The starting design was a nanobody that sat across a strand, its adjoining loop and the C-terminal helix of 4-hydroxybenzoyl-CoA thioesterase from Marinomonas. All structures and binding outcomes here were computed, with no measurements behind them.

Target: MQGKVQIKVRGFHLDIFQHVNNARYLEFLEEGRWAFFDEFNIGDDLLKQGIIWAIVNINIDFKAEASFGDVLEIDTQFTKLGNRSITMKQRIVNIANDKLVVEADVTYVCFSKEHNGAIPLPDDYRKKIAQAIG

Starting nanobody: DVQLQASGGGSVQAGGSLRLSCVASQNISTEDAMGWYRQVPGSQRERVALIVDDLTLYAGSVEGRFTISRDNAKNSIYLQMNNLKPEDSAVYYCRAKTSGDYWGQGTQVTVSS

Predicted structure:
């Protein structure tokens, strides 16, 4: 299961060198994850149970630059599932030239408000994520 | 770069059993998914079974008849197929989804009426 969303680079994305600011790519990755969660209805059930996802690690590689008017495609998928953790892989590609701009791994841990700490994911949710991986 | 070798296919009568094996060339983390897929000519591959962490998932058509398992010491997964039906006839492929997406060469399963 793989989600895709496109973002067109605008003037307010750029730094003084007329390239997308590196911090802006983290925001693009976040938009990609939300588009994926919305499209596949993955996150809503956890919120109803008082469970939130906390990002504990982002590993990001900046491979190429992007400029005004470029259309960037963010690909998002689940890649790993542990008892308490979920890893997503994300890539940002410039669709005009198929150049890889960003590659990242984002790791979540499920957190319970009641327990004030990390918890194992509920089994039905772990199954939903496992189905999305395969 | 992961290499996968599937084996254990063959011909059996309906109601029979087979056990498929898939050996990976290197250790695969239990947090990475491995699974069995099958394909008949002219159709897309369909997921038969998946194992990730301590979870197993099955296609509805095989649930209760097939069992996926993992032996980490041997870098292997297995598919125990019981009460086989003619519609189970296909080429069976193992898959590992890690940082990359790797497929075995497949093993033929043929179930006669």
């Amino acid at each position: 299961m793989q989600g895709k969303v496109q973002i067109k680079v605008r003037g307010f994305h750029l730094d003084i060198f007329q390239h997308v600011n590196n911090a802006r790519y983290l925001e693009f990755l976040e938009e990609g994850r939300w588009a994926f969660f919305d499209e596949f209805n993955i996150g809503d059930d956890l919120l109803k149970q008082g469970i939130i996802w906390a990002i504990v690690n982002i590993n990001i590689d900046f491979k190429a630059e992007a400029s005004f008017g470029d259309v960037l495609e963010i690909d998002t998928q689940f890649t790993k599932l542990g008892n308490r953790s979920i890893t997503m892989k994300q890539r940002i590609v410039n669709i005009a030239n198929d150049k890889l701009v960003v590659e990242a791994d984002v790791t979540y841990v499920c957190f319970s408000k009641e327990h004030n700490g990390a918890i194992p994911l509920p089994d039905d949710y772990r199954k939903k994520i496992a189905q999305a991986i395969g | 770069d992961v290499q996968l070798q599937a084996s254990g296919g063959g011909s059996v009568q309906a109601g029979g059993s087979l056990r498929l094996s898939c050996v990976a060339s290197q250790n695969i983390s239990t947090e990475d998914a491995m699974g069995w897929y099958r394909q008949v000519p002219g159709s897309q591959r369909e997921r038969v079974a998946l194992i990730v962490d301590d979870l197993t998932l099955y296609a509805g058509s095989v649930e209760g008849r097939f069992t996926i398992s993992r032996d980490n010491a041997k870098n292997s997964i297995y598919l125990q197929m019981n009460n086989l039906k003619p519609e189970d006839s296909a080429v069976y492929y193992c898959r590992a989804k890690t940082s990359g997406d790797y497929w075995g060469q497949g093993t033929q399963v043929t179930v006669s009426s």

Numbering is sequential along each chain, with no antibody scheme. In the binder's CDR1, Glu31 made a backbone hydrogen bond with target Leu81, and Asp32 paired with Lys80. CDR2 laid Leu50, Val52, Leu55 and Leu57 against the target helix around Ala130, while its Asp53 and Asp54 formed salt bridges with Arg126. From CDR3, Lys97 reached target Gln77 and Ile133, and Ser99 reached Lys89.

Tyrosine in place of Asp32 was worth a look, because it improved predicted binding. The salt bridge to target Lys80 gave way to packing against both Thr79 and Lys80, suggesting that covering this strand mattered more than matching its charge. Binder Glu31 also gained contact with Lys80, although Val52 left target Ala130 and Lys97 lost its hydrogen bond to Ile133. This mutant became the incumbent.

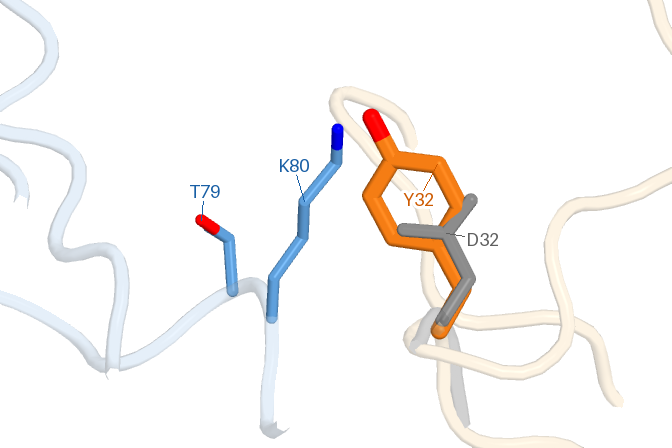
Tyrosine (orange) in place of binder Asp32 (gray), with target Thr79 and Lys80 (blue). Dashes in these pictures mark polar contacts in a single prediction; a bond that most other predictions lack is treated as absent in the text.

With leucine in place of Asp53 and threonine in place of Ser99, modelled recognition deteriorated. Leu53 still lay against the target loop, but had neither the salt bridge to Arg126 nor the hydrogen bond to the Asn83 backbone. Those losses probably outweighed the backbone hydrogen bond from Thr99 to target Lys89, and the incumbent stayed.

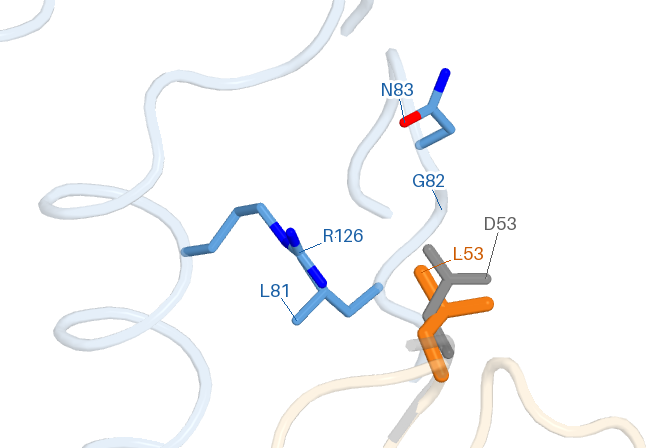
Leucine in place of Asp53, near target Gly82, Asn83 and Arg126.

Applied to the incumbent, threonine in place of Val52 strongly disfavored predicted binding. Valine had rested on target Leu81, and the mutant could not be placed reliably. The two side chains are nearly the same shape, so the likely cost was putting a hydroxyl into a hydrophobic contact.

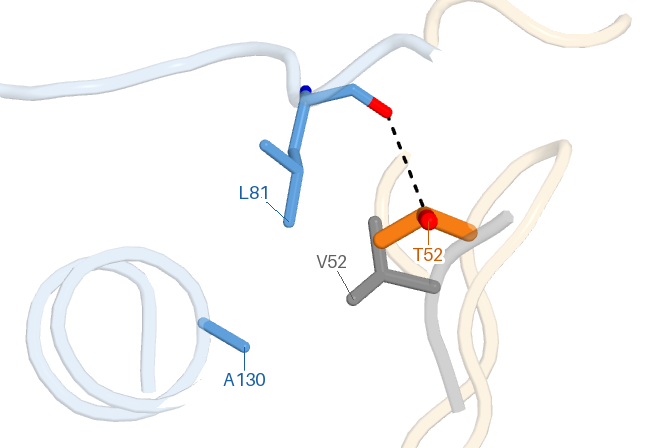
Threonine in place of Val52, near target Leu81 and Ala130.

As for tryptophan in place of Asp53 with serine in place of Lys97, the nanobody was predicted to bind far worse. No dependable pose emerged. The mutations removed the side chains that had engaged target Arg126 and Gln77 and added a bulky ring beside the loop, so either could have been responsible.

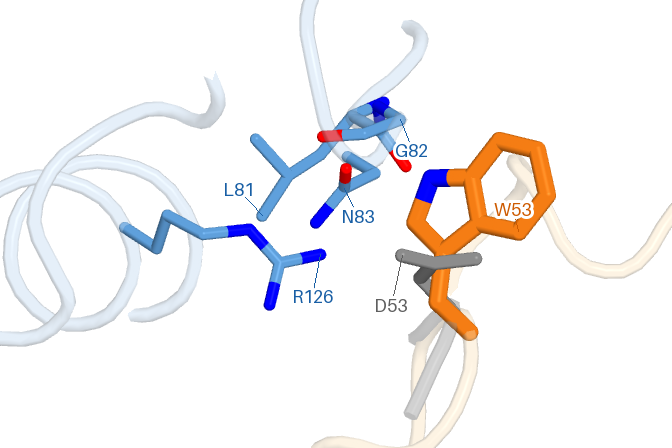
Tryptophan in place of Asp53, overlaid on the incumbent's pose near target Gly82, Asn83 and Arg126.

Tyrosine in place of Val52 with methionine in place of Lys97 merited a look, because it severely impaired computed binding. The binding mode became uncertain. Tyrosine may have been too large for the space beside target Leu81, and methionine could not reproduce lysine's hydrogen bond to Gln77.

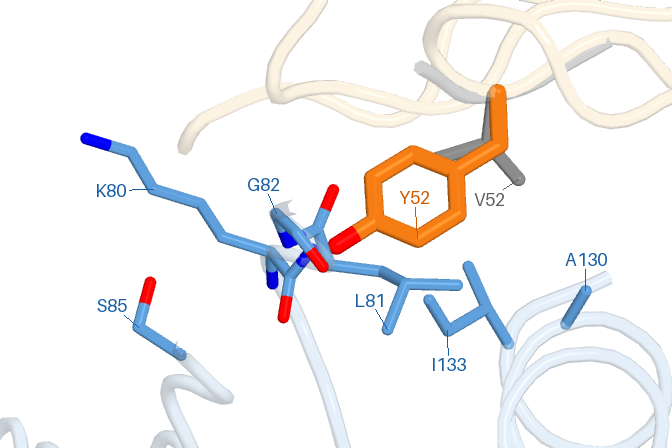
Tyrosine in place of Val52, overlaid on the incumbent's pose near target Leu81, Ala130 and Ile133.

With leucine in place of Asp54 and tyrosine in place of Leu55, predicted recognition fell sharply. Asp54 had paired with target Arg126, and Leu55 had lain along Arg126 and Lys127. Without a trustworthy pose, this mutant could not distinguish lost charge from added bulk.

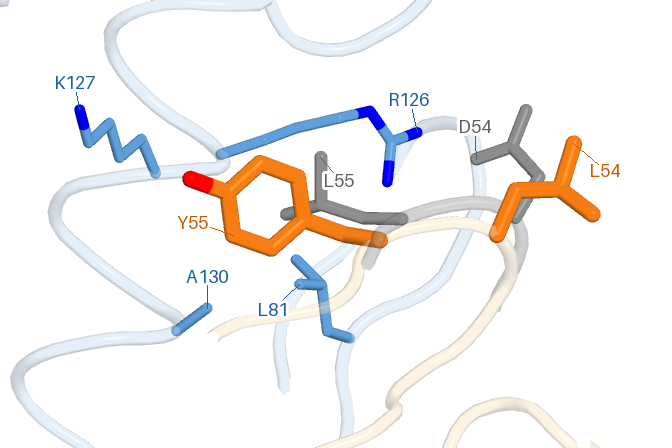
Leucine and tyrosine in place of Asp54 and Leu55, near target Arg126, Lys127 and Ala130.

Applied to the incumbent, glycine in place of Asp54 with asparagine in place of Ser99 was roughly neutral for predicted binding. Position 54 lost its salt bridge, but backbone hydrogen bonds appeared from binder Asp53 to target Arg126 and from Asn99 to target Lys89. The Asp54 charge thus seemed dispensable, at least with that compensation. Neither mutation was kept.

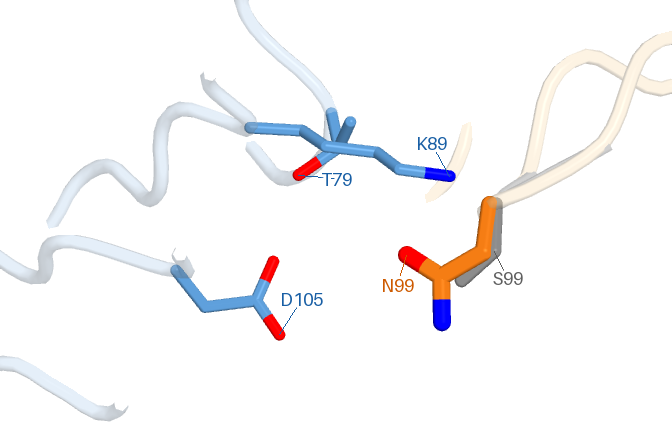
Asparagine in place of Ser99, near target Thr79, Lys89 and Asp105.

As for threonine in place of Asp54 with phenylalanine in place of Leu55, computed binding ended up far worse, with no credible pose. Since losing Asp54 had been tolerated once, suspicion fell on an aromatic ring at 55 crowding target Arg126 and Lys127, though no mutant tested that alone.

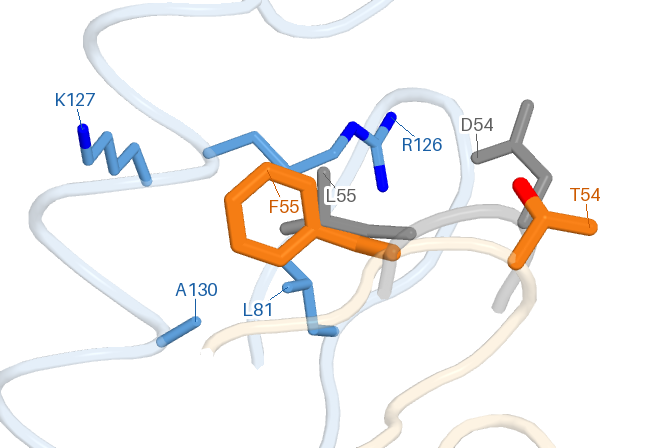
Threonine and phenylalanine in place of Asp54 and Leu55, near target Arg126, Lys127 and Ala130.

Histidine in place of Tyr32 was worth a look, because it hardly moved predicted binding. It stayed against target Lys80 and traded packing on Thr79 for a hydrogen bond to that residue's backbone. A smaller polar ring apparently served about as well, but the incumbent kept tyrosine.

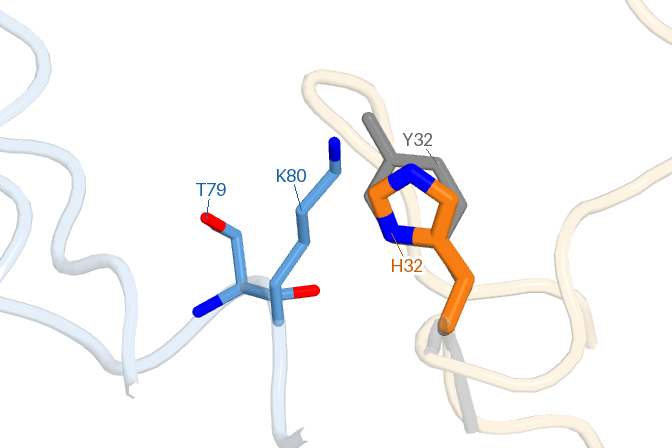
Histidine in place of Tyr32, near target Thr79 and Lys80.

With phenylalanine in place of Leu57 and alanine in place of Ser99, modelled recognition deteriorated badly, and the nanobody found no convincing position. Leu57 had fitted against target Lys127, Ala130 and Gln131, whereas Ser99 had only grazed Lys89, so the ring at 57 was the likelier cause.

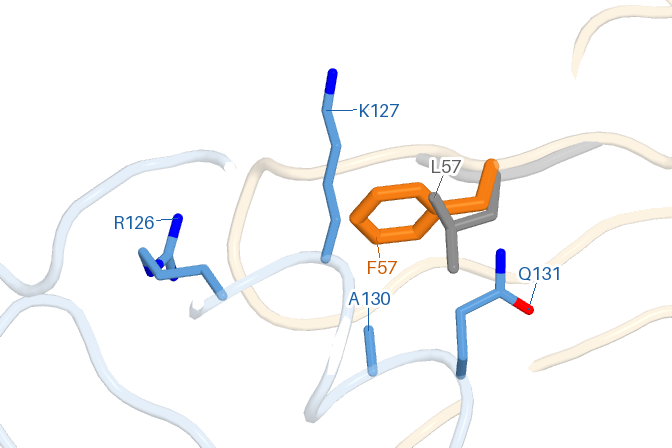
Phenylalanine in place of Leu57, overlaid on the incumbent's pose near target Lys127, Ala130 and Gln131.

Applied to the incumbent, isoleucine in place of Tyr32 disfavored predicted binding. It touched target Lys80 but no longer reached Thr79, and binder Glu31, Arg47 and Asp53 lost contacts with Lys80, Gln131 and Gly82, respectively. Hydrophobicity alone seemed a poor substitute for a flat ring spanning the strand.

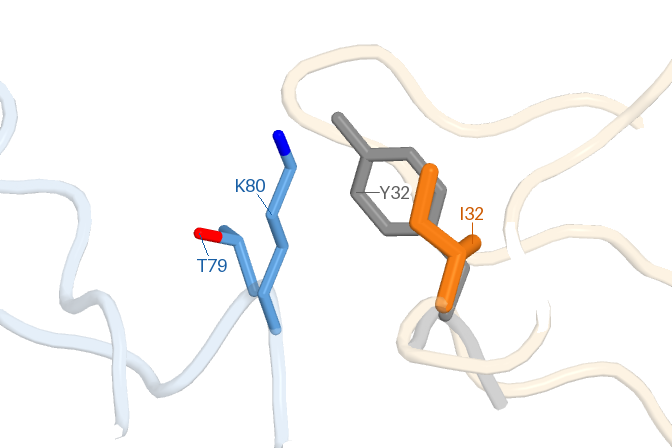
Isoleucine in place of Tyr32, near target Thr79 and Lys80.

As for phenylalanine in place of Tyr32 with tyrosine in place of Leu57, the nanobody was expected to bind far worse. There was no reliable complex to inspect. Position 32 retained a ring, so aromatic bulk at 57 against the target helix was again the plausible culprit, although the missing hydroxyl at 32 could have contributed.

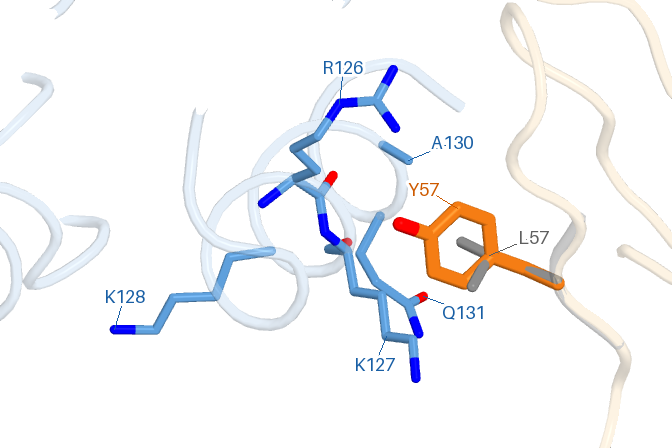
Tyrosine in place of Leu57, overlaid on the incumbent's pose near target Lys127, Ala130 and Gln131.

Valine in place of Leu55 with aspartate in place of Ser99 merited a look, because it improved computed binding. Val55 kept target Arg126 and Lys127 and added Ala130. Binder Val52 regained Ala130, Leu50 reached Gly134, and Lys97 recovered its hydrogen bond to Ile133, while Asp53 lost its bond to Asn83. Asp99 made no persistent contact, so the shorter valine may have let CDR2 settle closer, though the mutations were never separated. Both entered the incumbent.

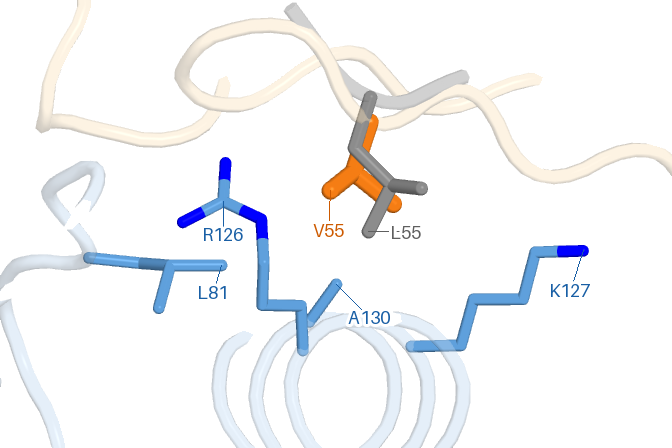
Valine in place of Leu55, near target Arg126, Lys127 and Ala130.

With isoleucine in place of Val55, predicted recognition continued essentially unaltered. Ile55 held target Arg126 and Lys127 but not Ala130, and binder Lys97 lost its hydrogen bond to Ile133. Neither contact therefore looked decisive, and valine stayed.

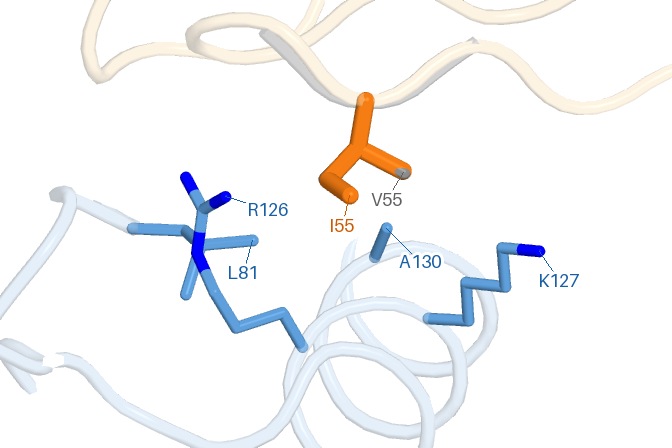
Isoleucine in place of Val55, near target Arg126, Lys127 and Ala130.

Applied to the incumbent, glycine in place of Ala33 with phenylalanine in place of Leu50 favored predicted binding. Position 33 gave up target Ile133, while position 50 shifted from Ala130 and Gly134 to Ile133 and Gly134. Binder Arg95 gained a hydrogen bond to the Gly134 backbone as Lys97 lost its bond to Ile133. Removing the methyl may have made room for the ring, but neither mutation was tried alone. Both were kept.

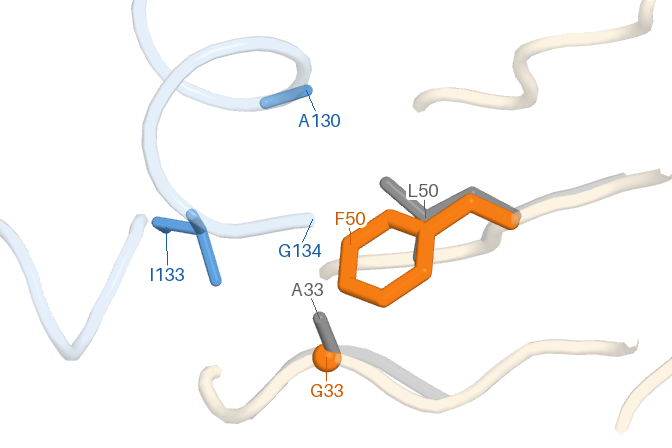
Glycine and phenylalanine in place of Ala33 and Leu50, near target Ala130, Ile133 and Gly134.

That mutant, carrying Tyr32, Gly33, Phe50, Val55 and Asp99, was the best overall, with a confidently modelled interface and far better predicted binding than the start. In this complex, Asp99 formed a salt bridge with target Lys89, though it also lay near the like-charged Asp105.

Final nanobody: DVQLQASGGGSVQAGGSLRLSCVASQNISTEYGMGWYRQVPGSQRERVAFIVDDVTLYAGSVEGRFTISRDNAKNSIYLQMNNLKPEDSAVYYCRAKTDGDYWGQGTQVTVSS

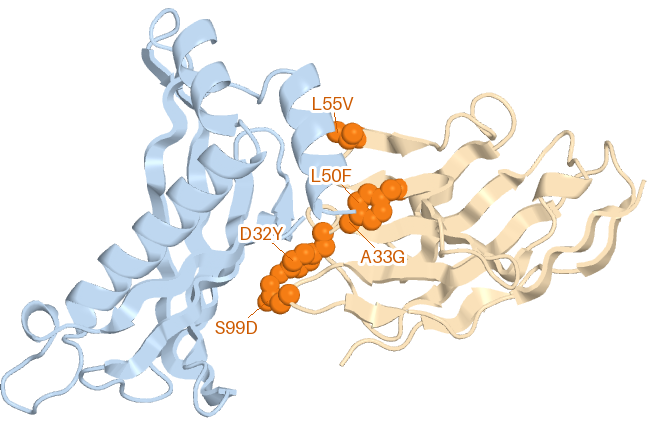
The whole final complex, with the target pale blue, the binder pale orange and side chains that differ from the start as orange spheres.

The predictions favored a binder that met the target helix with compact aliphatic side chains: valine at 52, valine or isoleucine at 55, and leucine at 57. Rings suited binder position 32, where tyrosine or histidine engaged target Thr79 and Lys80, and position 50, where phenylalanine, accompanied by Gly33, covered the end of the helix. Around this core, the best design kept Asp53 against target Arg126 and Lys97 against Gln77, while its Tyr37, Arg47 and Arg95 bonded to the Gly134 backbone. Positions 54 and 99 appeared more forgiving. The predictions argued against threonine at 52 and isoleucine at 32 and, on the weaker evidence of paired mutations, against aromatics at 52, 55 or 57 and hydrophobic replacements for Asp53.